We start with an antibody Fv sitting on a loop-rich face of its target, a MmcQ/YjbR family DNA-binding protein from Pseudomonadota.

The target: MARPRPAPDFEPQRALAAALPGATEDIKWGADLVYSVGGKMFCVFLLEAGRAATCSFKVDDERFLELTGVPGVIPAPYLARAKWVQVGRVHGLAGADLDALVRSSHALVASRLTKKLQRDIGISTGETTRPCRPAAEPGPHGERTVKA

The starting design, numbered sequentially along each chain: VH: DVQLQESGPSLVKPSQTLSLTCSVTGDSITSQPWSWIRKFPGNRLEYMGFVYDSGNAYYNPSLKSRISITRDTSKNQYYLDLNSVTTEDTATYYCANLDLNYWGQGTLVTVSA VL: DIVLTQSPATLSVTPGNSVSLSCRASQSIFNLLHWYQQKSHESPRLLIKYTNQLESGIPSRFSGSGSGTDFTLSINSVETEDFGMYFCQQNFDLLLTFGGGTKLEIK

In silico complex, binder last:
């Protein structure tokens, strides 16, 4: 029996995002599955027919040009200034590398939370040495519209 | 099919608040973010901001102290309020979705003493 | 703000000829550049999204190209219904900006 199209290519990443410290889940803008830490988004899945069509997250400023050069990885519409990328179902990233990028997004976003909140969540309580622009909040819904 | 229609006064006096309504049909106001854009005499377009289904909004920083974008989900409408207008706020005002592929017809608002 | 500079400001053309309209961004916006047409008495109409993706229902005589900072809208064999204003627009960040427009008019 053929697997449904599109396959849930990002279910491992969704499960990872859901399990990261302090992660909260929300459905925003009608169909975006959003994971946040301390009220700030770190990973967004555009849902089509209940399945993730894209996976978007924040990356290190230094890696943005490298990652957007990978097939199937683009600057996230509306969020590219904040150094977010969007990964489509057909992409050139290994699953382990994608997992590492989701973890890195969580860490980048969490590092901008107050030190008290970081401690309450159980994340690094050390100093933040690299300020990260917060994920847009409110964030746009355009990822779904763009894919259409 | 999604349709948007602006309504409100065509003439506003300086220092007053410009208030416009966008009525949305063919889609729920909660299905996506909704925007206001204006076009000045001379064809310059300016993005003003958008509102989410949650009621939170994003505003163009140049307007942040004067602008409010809100919605009423029971009426399937969203609104623009622009305070303390001057003649430089004379423009055609458009409602649109965030991705700017659905637009209202536009409404000319003249600010004049 | 990301500034989009369109040139020329006005382009006069005889129907049947081909034209190219330029949009230059003040910084790289990758492919996050979109083109709109606005005819007299109408709202803006999306023609091309993401530099080169033709919107459904738009005639194939319209095409887009470019990347980074330099973008072009091309109209092959201009028709009388094509006269009007053309705007580029970016969504690299939440503050969406438009170019100043190019007026396409009959020669």
């Amino acid at each position: 029996m053929a697997r449904p199209r599109p396959a849930p290519d990002f279910e491992p990443q969704r499960a990872l995002a859901a399990a990261l410290p302090g992660a909260t889940e929300d459905i925003k803008w009608g169909a975006d599955l959003v994971y946040s830490v301390g009220g700030k988004m770190f990973c967004v899945f555009l849902l089509e027919a209940g399945r993730a069509a894209t996976c978007s997250f924040k990356v290190d400023d230094e890696r943005f040009l490298e990652l957007t050069g990978v097939p199937g990885v683009i600057p996230a519409p509306y969020l590219a200034r904040a150094k977010w990328v969007q990964v489509g179902r057909v992409h050139g990233l290994a699953g382990a590398d994608l997992d590492a990028l989701v973890r890195s997004s969580h860490a980048l976003v969490a590092s901008r939370l107050t030190k008290k909140l970081q401690r309450d969540i159980g994340i690094s309580t050390g100093e933040t040495t690299r300020p990260c622009r917060p994920a847009a909040e409110p964030g746009p819904h355009g990822e779904r519209t763009v894919k259409a | 099919d999604v349709q948007l229609q602006e309504s409100g006064p065509s003439l506003v006096k300086p220092s007053q608040t410009l208030s416009l309504t966008c009525s949305v049909t063919g889609d729920s106001i909660t299905s996506q973010p909704w925007s206001w854009i204006r076009k000045f005499p001379g064809n310059r377009l300016e993005y003003m901001g958008f509102v989410y289904d949650s009621g939170n909004a994003y505003y163009n920083p140049s307007l942040k102290s004067r602008i409010s974008i809100t919605r009423d989900t029971s009426k399937n409408q969203y609104y623009l309020d622009l305070n303390s207008v001057t003649t430089e706020d004379t423009a055609t005002y458009y409602c649109a979705n965030l991705d700017l592929n659905y637009w209202g017809q536009g409404t000319l608002v003249t600010v004049s003493a | 703000d990301i500034v989009l500079t369109q040139s020329p400001a006005t382009l006069s053309v005889t129907p049947g000829n081909s034209v190219s309209l330029s949009c230059r961004a003040s910084q790289s916006i990758f492919n996050l550049l979109h083109w709109y047409q606005q005819k007299s008495h109408e709202s803006p109409r999306l023609l091309i999204k993401y530099t080169n993706q033709l919107e459904s229902g738009i005639p194939s005589r319209f095409s887009g190209s470019g990347s980074g900072t330099d973008f072009t809208l091309s109209i092959n064999s201009v028709e009388t219904e094509d006269f009007g204003m053309y705007f580029c627009q970016q969504n690299f960040d939440l503050l969406l900006t438009f170019g100043g427009g190019t007026k396409l008019e009959i020669k």

CDR-L3 of VL runs along target Y78 to R81, pairing backbone with backbone, while VH covers target W29 and also meets Y78. Every structure and every effect on binding here comes from computation, not experiment. Each variant is compared with its parent, the best design up to that point.

We begin with VH D99S, in CDR-H3, where the aspartate hydrogen-bonds to target Y78 and T145. Carrying it, the modelled complex appears about as stable as the parent. The pose shifts and serine only grazes Y78, so those bonds seem dispensable.

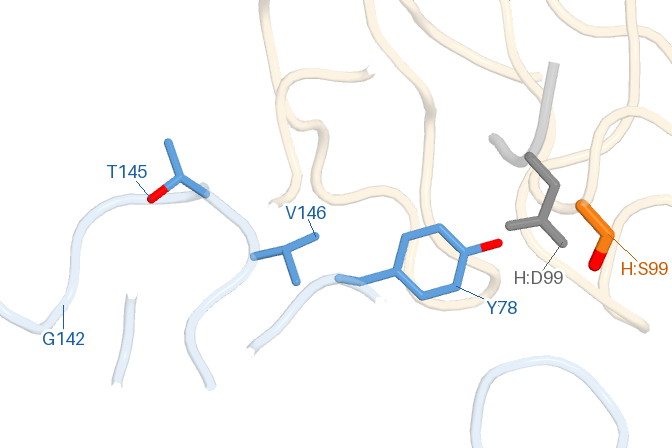
VH D99S near target Y78 and T145, with the old side chain gray, the new one orange and target residues blue. Only one of the repeated predictions is pictured each time, with dashes for its possible hydrogen bonds; some don't hold up in repeat predictions, and the text doesn't count them.

VH D53F replaces a CDR-H2 aspartate that just brushes target W29 and G30. The predicted interaction is essentially undisturbed. The pose moves and the ring finds no lasting partner, so its greasy surface probably goes unused.

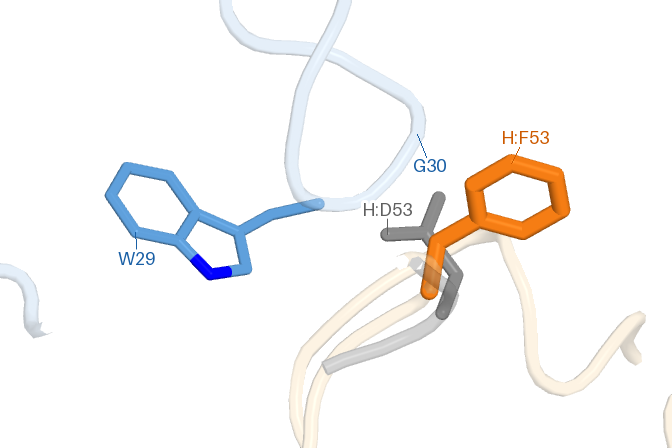
VH D53F with target W29 and G30.

VL L94Q alters a CDR-L3 residue whose backbone bonds to that of target Y78. The variant shows about the same predicted binding. Glutamine only skims target Y78 and E143, but VH Y52 gains a hydrogen bond to the target G142 backbone, perhaps compensating.

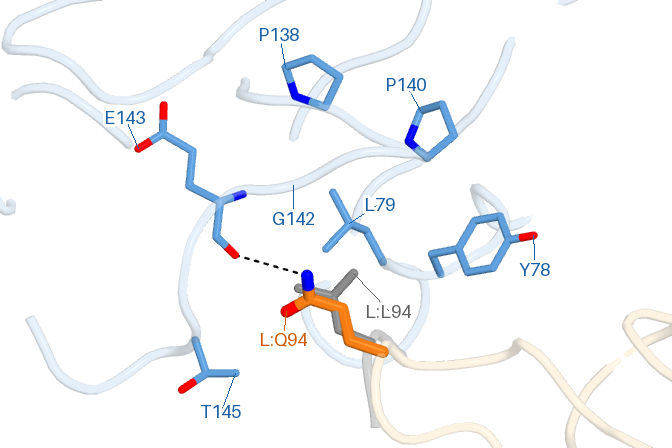
VL L94Q with target Y78, G142 and E143.

Now to CDR-L1, where VL F30N removes a ring resting on target F64, L65 and P75. Carrying it, the modelled complex appears far less stable than the parent. No reliable pose emerges. A small polar amide is presumably a poor match for this hydrophobic patch.

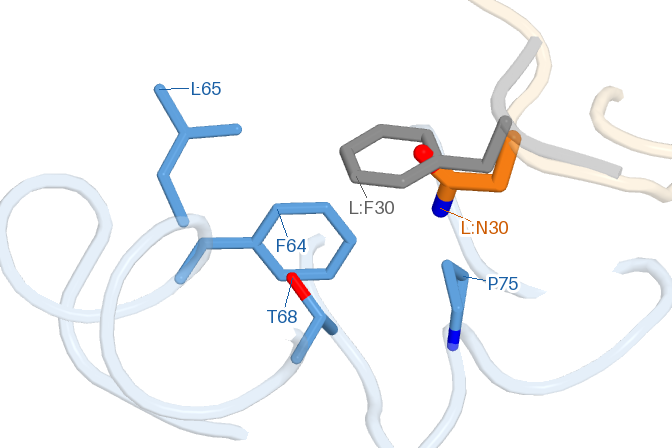
VL F30N laid onto the parent's pose, with target F64, L65 and P75.

VL F30Q puts a longer amide in place of the same ring. Due to this replacement, the predicted interaction is severely undermined. The pose is again uncertain, suggesting that extra reach cannot substitute for nonpolar surface.

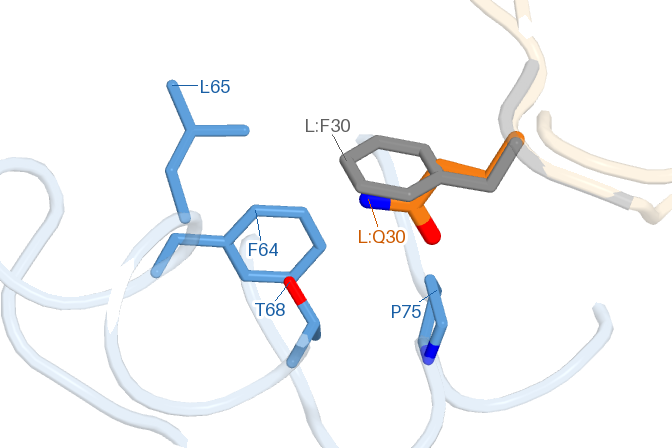
VL F30Q laid onto the parent's pose, with target F64, L65 and P75.

VL L95N changes a CDR-L3 leucine that has no lasting contact with the target. The variant shows better predicted binding and becomes the parent. Asparagine makes no steady contact either, so any benefit is probably indirect, perhaps through the loop's shape.

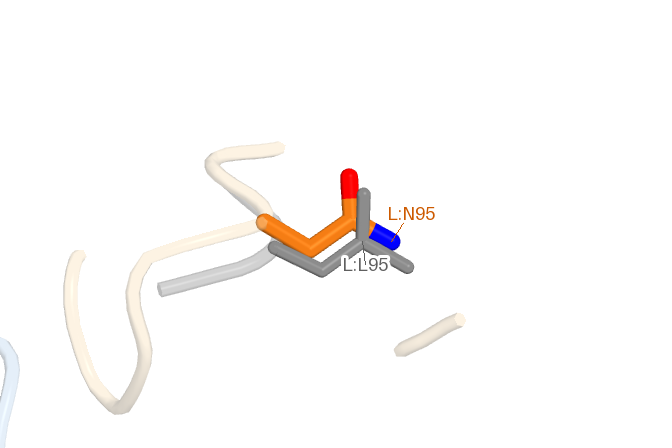
VL L95N, with no target residue near enough to draw.

With VL F30T, a short, branched side chain replaces the ring on target F64, L65 and P75. The modelled complex appears far less stable than the parent, and its pose cannot be trusted. Like the amides, threonine is probably too polar and offers too little packing surface.

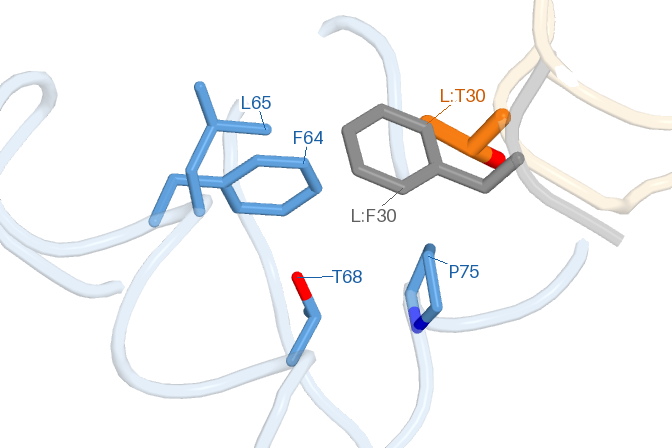
VL F30T with target F64, L65 and P75.

Next door, VL N31P replaces an asparagine that lightly touches target P75. Due to this change, the predicted interaction is badly undermined. There is no dependable pose to inspect, but proline restricts the backbone and might disturb how CDR-L1 presents VL F30.

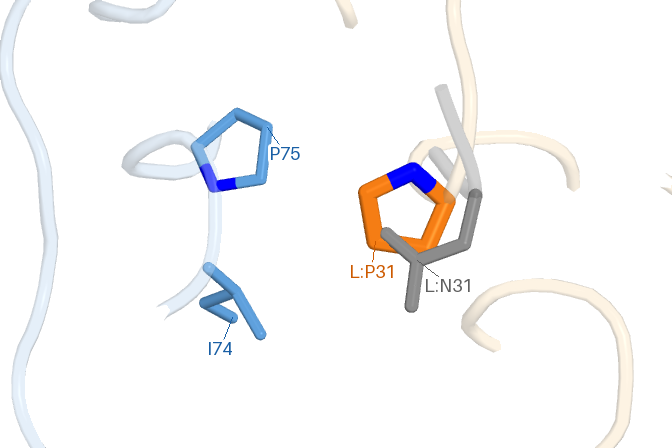
VL N31P laid onto the parent's pose, with target I74 and P75.

VH Y52P/S54K changes CDR-H2 twice. The tyrosine lies against target W29 and P138, while the serine has no steady partner. The variant shows roughly unchanged predicted binding, so the parent stays. Proline keeps only W29, lysine forms a salt bridge with target D26, and VH L98 gains a backbone hydrogen bond to target Y78. Gains and losses may cancel.

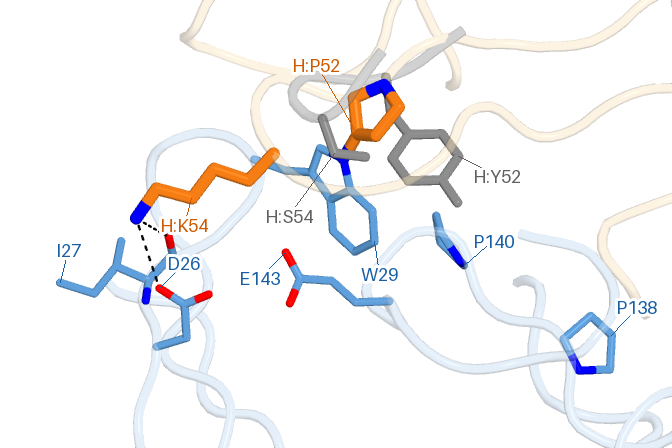
VH Y52P/S54K with target D26, W29 and P138.

In VH S31R/F50E, the CDR-H1 serine grazes target W29 and G30, and the CDR-H2 phenylalanine rests on target P140. Carrying both replacements, the modelled complex appears far less stable than the parent. No convincing pose is found. Charges may sit badly beside these nonpolar residues, but we cannot say which is responsible.

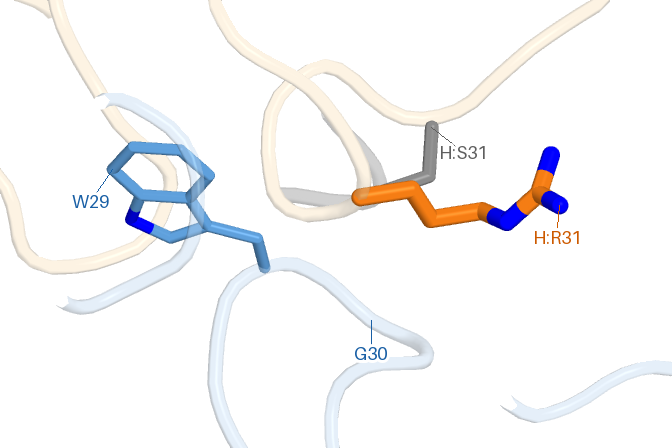
VH S31R laid onto the parent's pose, with target W29 and G30.

Now take VH S54K alone, replacing that unengaged serine. The predicted interaction is reinforced, and this becomes the parent. Lysine holds no steady contact here, so we cannot credit a salt bridge. The pose shifts: VH L98 gains the backbone bond to target Y78, while VH Y52 leaves target P138, and VH L98 and VL L94 leave target P140. The reseating may be what helps, and the comparison suggests VH Y52P cancelled the benefit earlier.

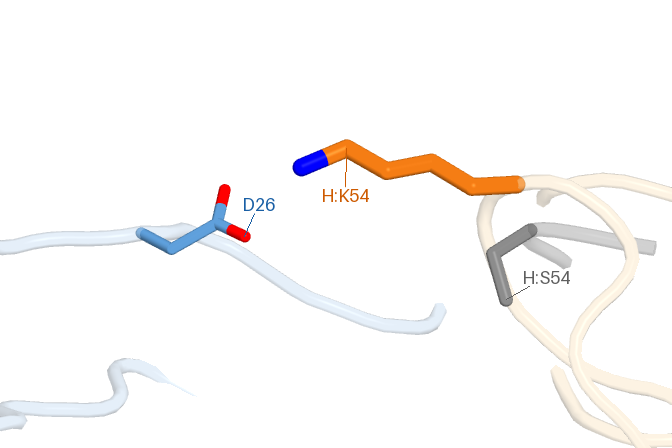
VH S54K with target D26.

VH D53I replaces the aspartate, which now lies against target K28. The variant shows much poorer predicted binding. Isoleucine still meets K28, and VL L94 picks up target R144. A negative charge plausibly suits the neighbouring lysine, which could explain why phenylalanine was tolerated here before that contact formed.

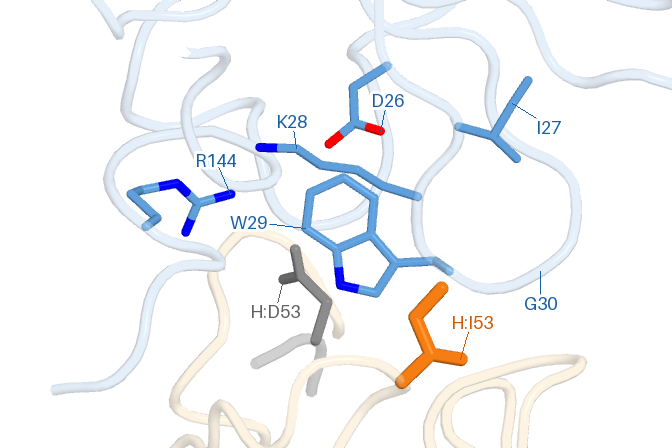
VH D53I with target K28, W29 and R144.

VH Y58S removes a CDR-H2 ring with no steady target contact. Carrying it, the modelled complex appears less stable than the parent. The pose shifts, and serine finds no partner either. The contacts do not explain this loss.

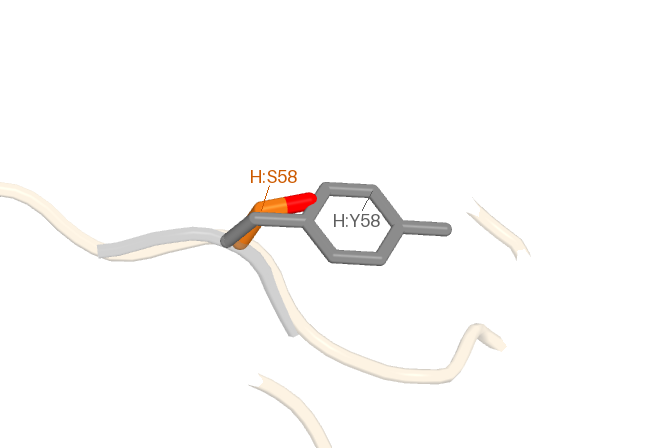
VH Y58S with the parent laid onto the new pose and no target residue near enough to draw.

Next we combine VH D99K and VL N31P. The aspartate hydrogen-bonds to target Y78, and the asparagine now has no steady contact. Due to the pair, the predicted interaction is reinforced, and both are carried forward. In a shifted pose, lysine only brushes Y78, proline nestles against target I74 and P75, and VL L32 also reaches P75. VL F30 leaves target F64 and L65, and VH L98 loses its backbone bond to Y78.

Proline's nonpolar ring suits its new neighbours, yet alone it fared badly in an earlier parent. Its effect seems to depend on context, perhaps on VH K54 or K99, and we cannot credit either replacement separately.

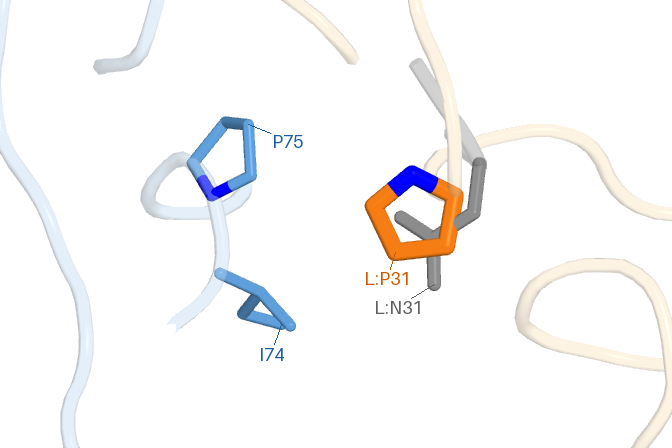
VL N31P with target I74 and P75.

VH Y58H with VL L96P changes the unengaged tyrosine and a CDR-L3 leucine pressed against target Y78. The variant shows poorer predicted binding. Histidine reaches target E143 and VH L98 regains its backbone bond, but proline hardly meets Y78. Lost packing there, or loss of the tyrosine again, could be responsible.

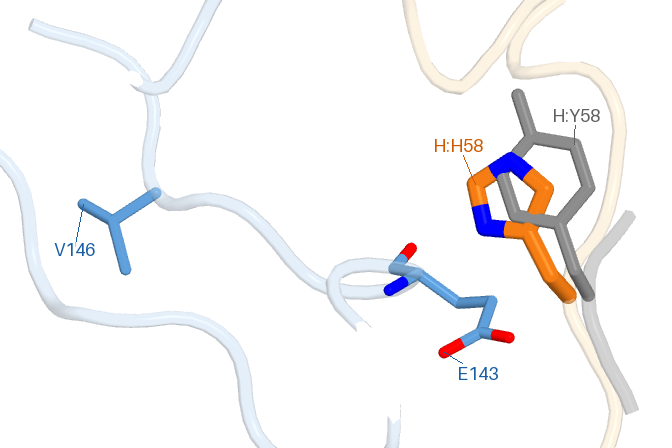
VH Y58H with target E143 and V146.

VL F92L replaces a CDR-L3 residue that both packs against target A80 and R81 and bonds to their backbone. Carrying it, the modelled complex appears less stable than the parent. Leucine keeps A80 but loses R81. A flat aromatic ring probably lies better along arginine and helps hold the backbones together.

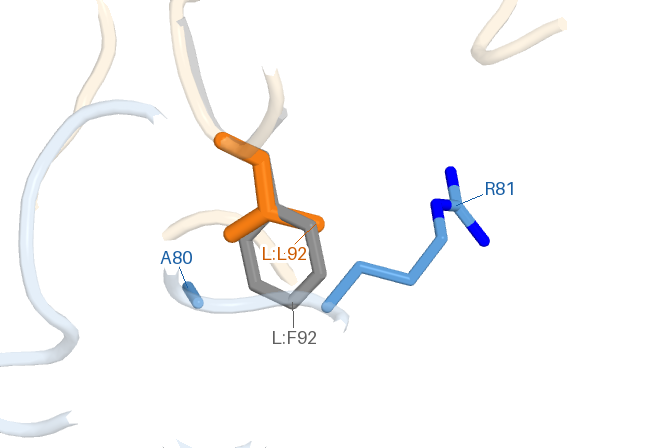
VL F92L with target A80 and R81.

The best design overall therefore carries VH S54K/D99K and VL N31P/L95N. Its predicted binding is far better than at the start, and its interface is modelled with confidence.

The final design: VH: DVQLQESGPSLVKPSQTLSLTCSVTGDSITSQPWSWIRKFPGNRLEYMGFVYDKGNAYYNPSLKSRISITRDTSKNQYYLDLNSVTTEDTATYYCANLKLNYWGQGTLVTVSA VL: DIVLTQSPATLSVTPGNSVSLSCRASQSIFPLLHWYQQKSHESPRLLIKYTNQLESGIPSRFSGSGSGTDFTLSINSVETEDFGMYFCQQNFDLNLTFGGGTKLEIK

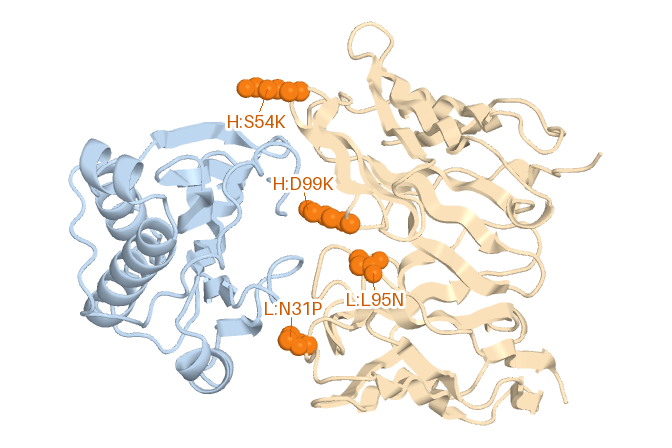
The whole final complex, target pale blue and binder pale orange, with side chains that differ from the start as orange spheres.

So what does this target want? The predictions favor surrounding target Y78 with VH L98 and VL N91, L94 and L96. They favor backbone pairing from VL N91 and F92, an aromatic ring at VL 92, and the acidic VL D93 to form a salt bridge with target R81. The stretch from target I74 to P77 takes nonpolar packing from VL P31, L32 and Y50, although that proline helps only in combination, if at all. Target W29 takes the rings of VH P33 and Y52, with VH D53 beside target K28 and hydrogen-bonded to the W29 backbone.

The predictions also favor VH K54, VH Y58 and VL N95, for reasons direct contacts leave unexplained. They argue against small polar residues at VL 30, at least while it covers target F64 and L65, against isoleucine at VH 53, against leucine at VL 92, and against charging VH 31 and 50 together.